# Minibinder variants against a replicative helicase loader/inhibitor

The target is a replicative helicase loader/inhibitor from uncultured *Oscillibacter* sp.

Target sequence: MTFEETGIIMDILKTAYPQFYSGPNAPDRVKTLRLWAEMFARDGVALVAAAVKALIESDSKGFPPHIGAVKEKLRFISGGNEITEAEAQCH

Starting binder: SLEELMELAEEIVERIFYEEYADRLDLSPEIKELLVEQIKNQAVFMVRPEFEERGGLSEEEVIEMVEDFVRENVELILKSQQ

Predicted complex (target, then binder):
Amino acid sequence: MTFEETGIIMDILKTAYPQFYSGPNAPDRVKTLRLWAEMFARDGVALVAAAVKALIESDSKGFPPHIGAVKEKLRFISGGNEITEAEAQCH
Amino acid sequence: SLEELMELAEEIVERIFYEEYADRLDLSPEIKELLVEQIKNQAVFMVRPEFEERGGLSEEEVIEMVEDFVRENVELILKSQQ
Repeated sequence: MTFEETGIIMDILKTAYPQFYSGPNAPDRVKTLRLWAEMFARDGVALVAAAVKALIESDSKGFPPHIGAVKEKLRFISGGNEITEAEAQCH
Repeated sequence: SLEELMELAEEIVERIFYEEYADRLDLSPEIKELLVEQIKNQAVFMVRPEFEERGGLSEEEVIEMVEDFVRENVELILKSQQ
């Protein structure tokens, strides 16, 4: 995803984890955007958003997902397109 | 103190990242610096609520908790580069 698309992902995370992204140890926004844009350069923003939202939904401790967790979720989604097939089966 | 434990958390992240993982990651030096900085920010964020919930933390508890966090995060990143 591009640097601009990474802004969409960071806005999702900031809304879900304001204590981390707006707290006393909040990371610099530009540095965070550069890091995530590079780490997910070959990934589409739609899939990254889906992975991030899934991790937020399953989070029971209020802890923001780290890059490794998002990478793992993307491998799972990309490897099987499992969400789409599960939806079809449920109908 | 909480501040000392937060500094310990940062030291553990830096040590593990650069001693065990940095040479194995296919990332530029600049991106590695940004990554370790984010991991430090998350580790520090993890320490405070645990300190408050437990009424304090020993250095050993901080070491274990932060090491587990760093290794889990970076191992998953390494796997994604496979």

All structures here are models, and every effect on binding is predicted from them rather than measured.

## Glutamine 38 to histidine, asparagine 41 to glutamine

In binder helix 2, Gln38 lies against the target's Leu35 and Trp36, hydrogen-bonding to the latter, while Asn41 touches target Phe20. The variant is a better predicted binder than the starting design and becomes the incumbent.

His38 keeps the hydrogen bond and the Leu35 contact. The longer Gln41 reaches target Pro27 as well as Phe20, which may help, though the two changes share the credit.

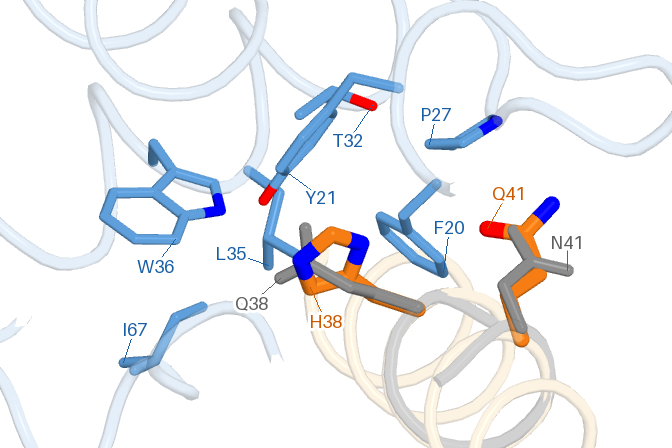
Glutamine 38 to histidine and asparagine 41 to glutamine near target Phe20, Pro27, Leu35 and Trp36, with old side chains gray, new ones orange and target residues blue. The close-ups each come from a single predicted structure, whose polar contacts are dashed; the discussion ignores those that don't recur across predictions.

## Leucine 34 to valine, glutamine 41 to leucine

Leu34, also in helix 2, rests on target Lys31 and Leu35, and Gln41 meets Phe20 and Pro27. Together these changes give a poorer predicted binder.

Both new residues keep the same partners, so the contacts do not explain the drop. Valine's shorter reach and lower helix propensity are possible causes.

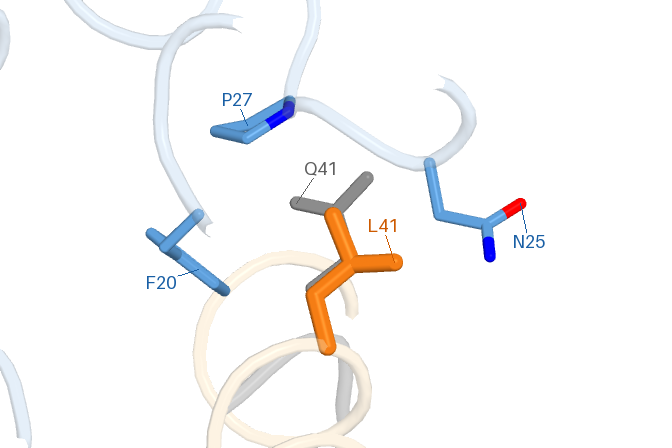
Glutamine 41 to leucine beside target Phe20, Asn25 and Pro27.

## Asparagine 73 to histidine, leucine 76 to asparagine

In binder helix 3, Asn73 hydrogen-bonds to target His66 and the Gly68 backbone, and Leu76 covers target Gly68 and Glu72. This variant is a poorer predicted binder than the incumbent.

His73 still touches His66 but trades both bonds for one to the target's Ile67 backbone. Asn76 keeps leucine's partners with less nonpolar surface. Either change could be costly.

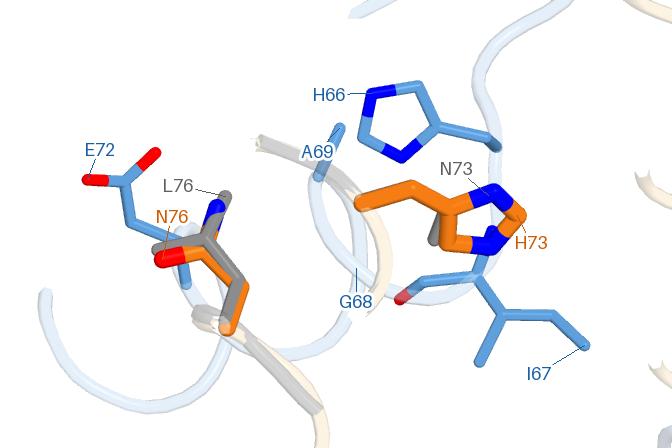
Asparagine 73 to histidine and leucine 76 to asparagine by target His66, Ile67, Gly68 and Glu72.

## Glutamine 42 to histidine, phenylalanine 45 to methionine

These helix 2 residues face the target's rings: Gln42 touches Phe20 and His66, and Phe45 sits among Gln19, Phe20, Phe63 and Pro64. A poorer predicted binder results.

His42 adds a hydrogen bond to the Pro64 backbone, but Met45 misses Gln19. Binder His38 exchanges its Trp36 bond for one to the target's Ile67 backbone, and binder Glu37 loses its salt bridge to target Lys31. The pair seems to unsettle the helix's fit.

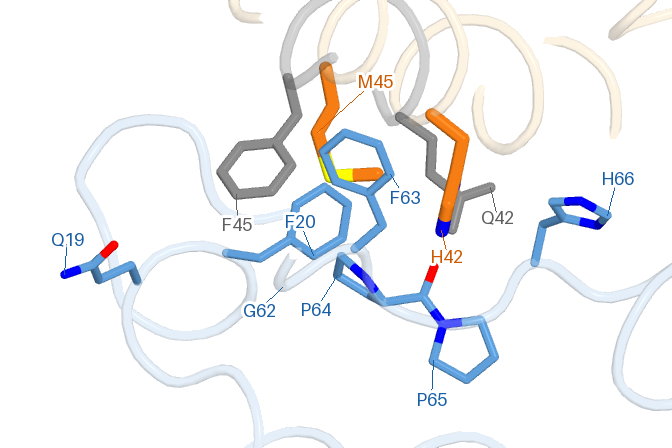
Glutamine 42 to histidine and phenylalanine 45 to methionine among target Phe20, Phe63, Pro64 and His66.

## Leucine 27 to alanine, asparagine 73 to aspartate

Leu27, in a binder loop, touches target Met39, while Asn73 bonds to target His66 and the Gly68 backbone. The variant takes over as incumbent, being a better predicted binder.

Ala27 has no lasting target contact. Asp73 keeps the Gly68 bond and still touches His66, though without bonding to it, and binder Gln42 gains a bond to the target's Pro64 backbone. A carboxylate may suit the backbone NH groups where the target helix begins, but neither change is tested alone.

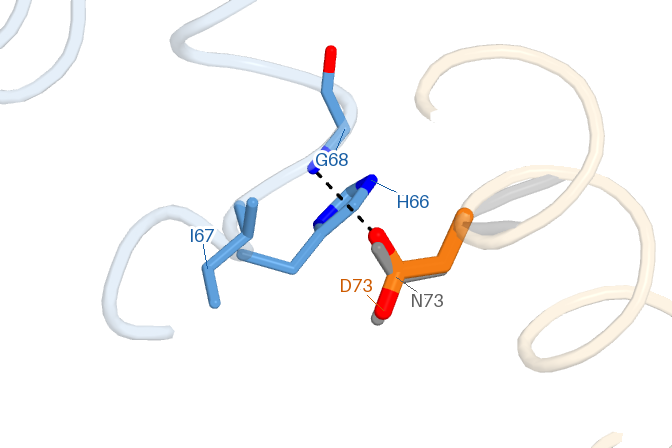
Asparagine 73 to aspartate next to target His66, Ile67 and Gly68.

## Proline 49 to lysine

Pro49 sits in helix 2 without a stable target contact. With lysine there, the design is a better predicted binder, and it replaces the incumbent.

Lys49 lies along target Gly62 and Phe63, and binder Glu50 now reaches Phe63 too, while binder Phe69 leaves it. No salt bridge appears, so the benefit probably comes from lysine's hydrocarbon stem covering the loop, from removing a helix-straining proline, or both.

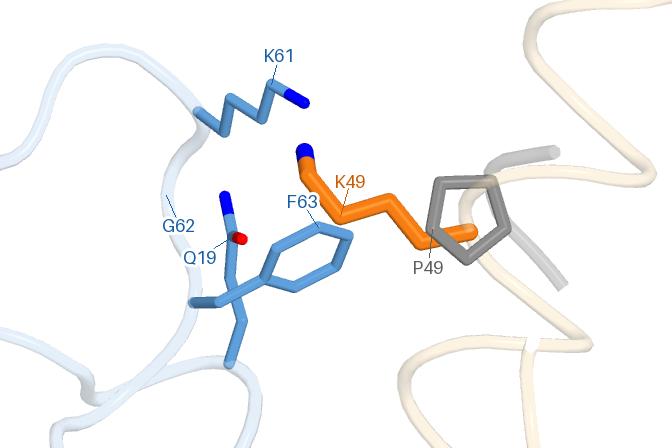
Proline 49 to lysine near target Lys61, Gly62 and Phe63.

## Glutamine 42 to histidine, isoleucine 77 to leucine

Gln42 touches target Phe20 and His66 and bonds to the Pro64 backbone. Ile77, in helix 3, nestles against target Met39 and Ile67. This combination is a much poorer predicted binder.

His42 touches Pro64 without the bond, and Leu77 adds target Gly68 to its neighbours. Such modest shifts hardly explain the size of the drop. Histidine 42 has now appeared in both this setback and an earlier one, each time with another change.

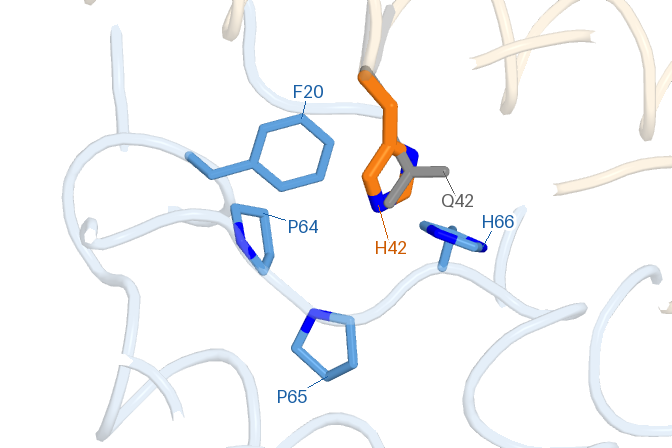
Glutamine 42 to histidine beside target Phe20, Pro64 and His66.

## Phenylalanine 45 to tyrosine

The Phe45 ring is surrounded by target Gln19, Phe20, Phe63 and Pro64. Adding a hydroxyl leaves predicted binding about level, and the incumbent stays.

Tyr45 keeps all those partners, although binder Lys49 slips off target Gly62. The ring appears to do the work, with the hydroxyl merely tolerated.

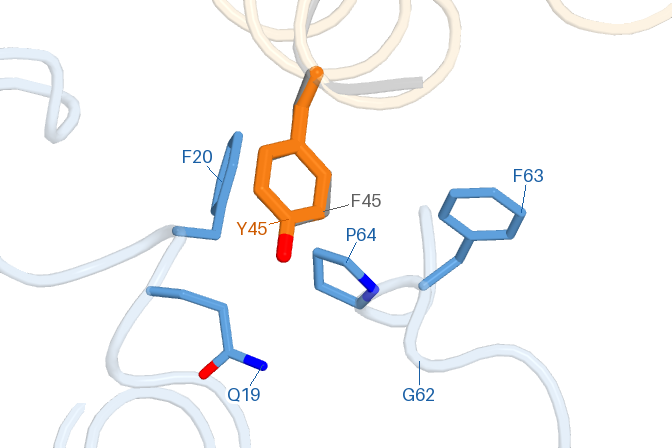
Phenylalanine 45 to tyrosine among target Gln19, Phe20, Phe63 and Pro64.

## Isoleucine 31 to tyrosine, leucine 34 to tryptophan

Early in helix 2, Ile31 touches target Glu38, and Leu34 rests on target Lys31, Arg34 and Leu35. The outcome is a far poorer predicted binder.

Tyr31 spreads onto target Arg34 and Leu35, while Trp34 loses Lys31. The salt bridge from binder Glu30 to Arg34 disappears, as does the Gln42 bond to target Pro64. The large rings probably crowd the face of this target helix.

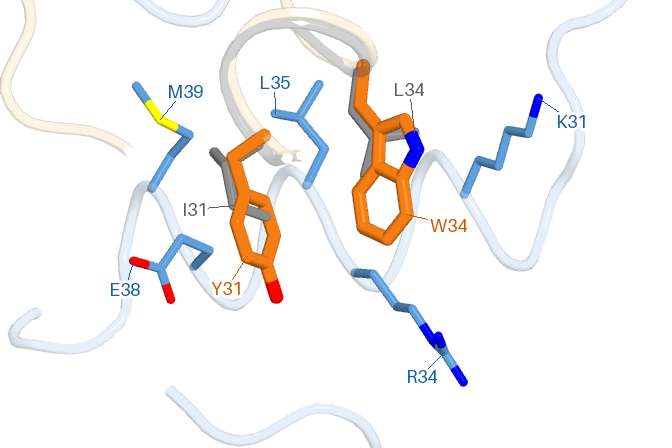
Isoleucine 31 to tyrosine and leucine 34 to tryptophan against target Lys31, Arg34, Leu35 and Glu38.

## Leucine 76 to histidine, isoleucine 77 to phenylalanine

Leu76 covers target Gly68 and Glu72, and its neighbour Ile77 meets target Met39 and Ile67. Changing both makes a much poorer predicted binder.

His76 gains a hydrogen bond to target Glu72, but Phe77 leaves Ile67 for Lys71, and binder Gln42 loses its Pro64 bond. Rings may fit badly where compact aliphatic groups let the helices approach closely.

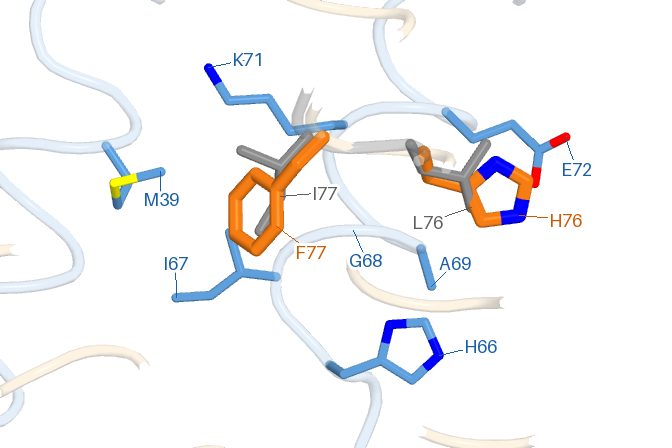
Leucine 76 to histidine and isoleucine 77 to phenylalanine near target Met39, Ile67, Gly68, Lys71 and Glu72.

## Phenylalanine 45 to lysine, arginine 48 to lysine

Phe45 occupies the patch of target Gln19, Phe20, Phe63 and Pro64, whereas Arg48, a turn further along, only grazes target Asn25. Against the incumbent, this is a far poorer predicted binder.

Lys45 bonds to the backbones of Phe20 and Asn25 but abandons Gln19, Phe63 and Pro64. Lys48 holds no lasting contact. Losing the ring from this largely nonpolar patch is the likelier cause, consistent with tyrosine being tolerated.

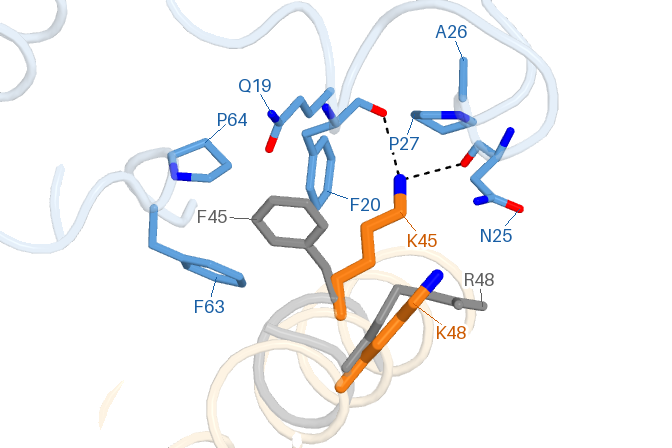
Phenylalanine 45 to lysine and arginine 48 to lysine near target Phe20, Asn25, Phe63 and Pro64.

## Isoleucine 31 to valine

Ile31 leans on target Glu38. The shorter valine yields neither a better nor a poorer predicted binder, so it is not carried forward.

Val31 keeps that contact, suggesting that isoleucine's extra carbon contributes little.

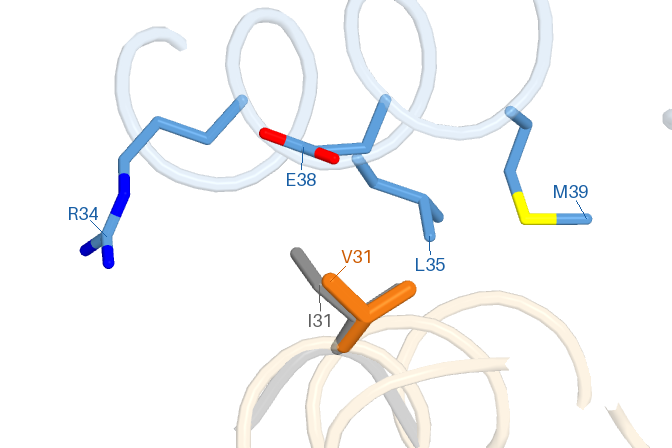
Isoleucine 31 to valine near target Arg34, Leu35 and Glu38.

## Leucine 34 to aspartate, isoleucine 77 to valine

Leu34 lies across target Lys31, Arg34 and Leu35, and Ile77 contacts target Met39 and Ile67. The variant proves a much poorer predicted binder.

Asp34 retains only Leu35 and forms no salt bridge with the nearby lysine or arginine. Their hydrocarbon stems seem to favor a nonpolar partner. Val77 keeps its contacts, but its smaller size may also contribute.

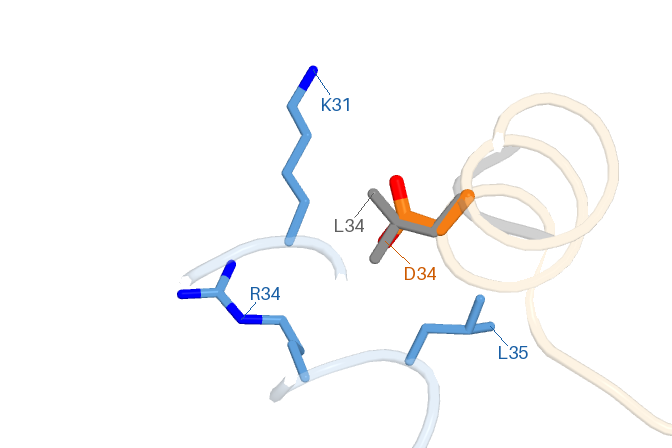
Leucine 34 to aspartate facing target Lys31, Arg34 and Leu35.

## Serine 80 to glutamate

Ser80, near the end of helix 3, touches target Lys71. Glutamate here makes a poorer predicted binder.

Glu80 keeps Lys71 and forms a salt bridge with target Arg75, while binder Glu50 gains one with target Lys61. These contacts do not explain the result, although exposed charge pairs often repay little of the cost of shedding water.

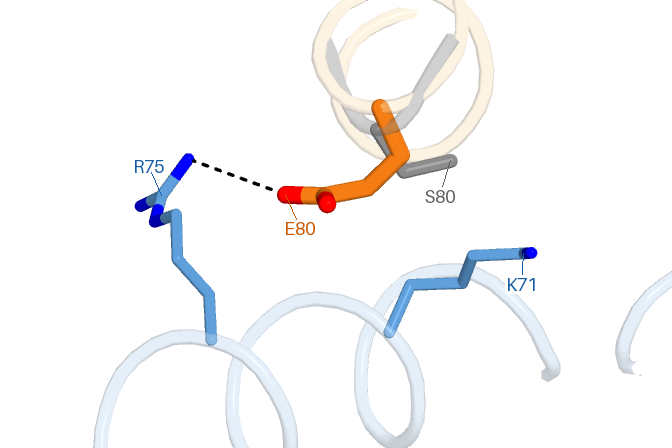
Serine 80 to glutamate beside target Lys71 and Arg75.

## Glutamine 41 to asparagine, glutamate 72 to tyrosine

Gln41 spans target Phe20 and Pro27, and the binder's Glu72, in helix 3, only brushes target His66. The pair produces a poorer predicted binder.

Tyr72 settles on His66 and hydrogen-bonds to the target's Glu72, but Asn41 falls short of Pro27 and binder Gln42 loses its Pro64 bond. This fits a benefit from glutamine's reach, without isolating it.

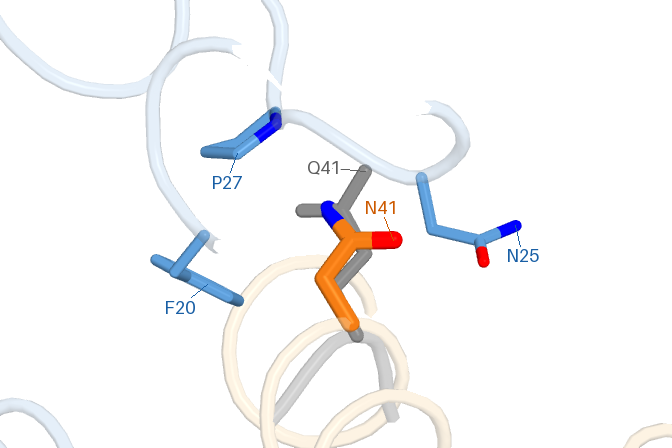
Glutamine 41 to asparagine near target Phe20, Asn25 and Pro27.

## Glutamate 72 to histidine, valine 74 to leucine

In helix 3, binder Glu72 skims target His66, and Val74 has no regular target partner. Predicted binding is essentially unchanged, and the incumbent remains.

His72 is just as peripheral, and Leu74 also stays clear of the target. The Gln42 bond to target Pro64 disappears here too, so its loss alone is unlikely to explain the earlier large drops.

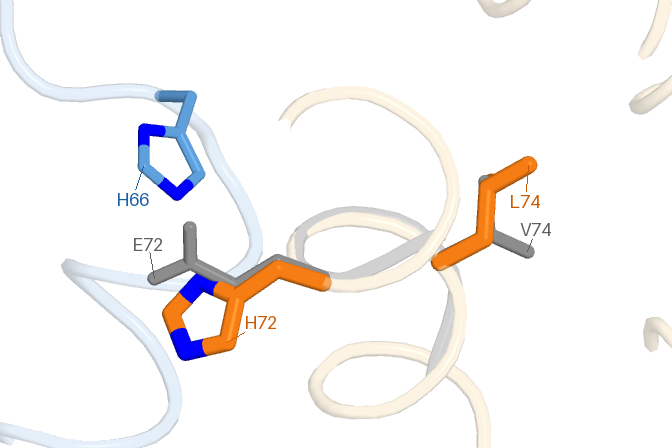
Glutamate 72 to histidine and valine 74 to leucine, with target His66.

## Glutamate 50 to valine

Glu50, in helix 2, rests against target Phe63. The variant is about as good a predicted binder as the incumbent, which is kept.

Val50 makes only glancing contact with Phe63, so this interaction appears dispensable.

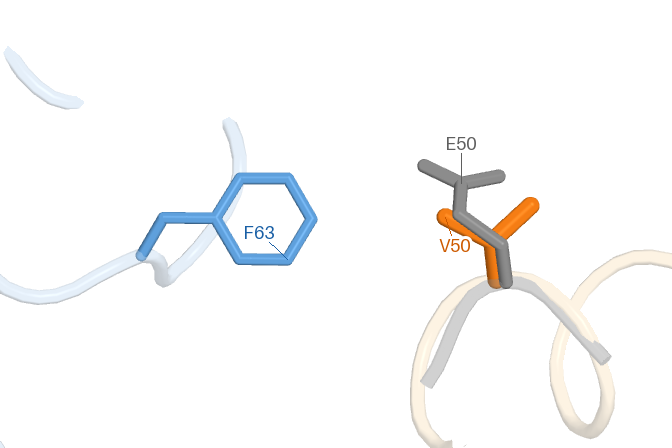
Glutamate 50 to valine beside target Phe63.

## The resulting design

The best design carries leucine 27 to alanine, glutamine 38 to histidine, asparagine 41 to glutamine, proline 49 to lysine and asparagine 73 to aspartate. It is a far better predicted binder than the start, and its interface is modelled with confidence.

Final binder: SLEELMELAEEIVERIFYEEYADRLDASPEIKELLVEHIKQQAVFMVRKEFEERGGLSEEEVIEMVEDFVREDVELILKSQQ

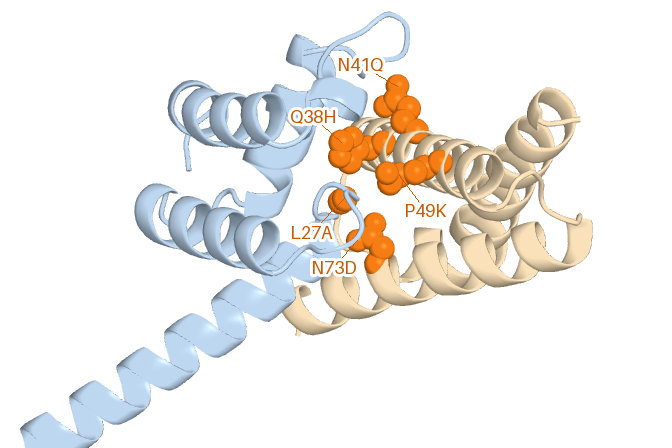
The final complex, with the target pale blue, the binder pale orange and side chains that differ from the start as orange spheres.

## What the target wants

On binder helix 2, the predictions favor an aromatic ring at 45, against target Phe20, Phe63 and Pro64, and lysine rather than proline at 49, along Gly62 and Phe63. They also favor leucine at 34 across the target's Lys31, Arg34 and Leu35, histidine at 38 bonding to Trp36, and glutamines at 41 and 42 around Phe20.

On helix 3, they favor a short hydrogen-bond acceptor such as aspartate at 73, facing the target's Gly68 backbone. Leucine at 76 covers Gly68, isoleucine at 77 meets Met39 and Ile67, and serine does better than glutamate at 80. Many of these preferences rest on paired changes and are tentative.

Binder positions 50, 72 and 74 look tolerant, and 31 accepts valine. The predictions argue against large rings at 31 and 34 or at 76 and 77, and against charges in place of the nonpolar residues at 34 and 45. They give little reason to trade close nonpolar packing for an extra hydrogen bond or salt bridge.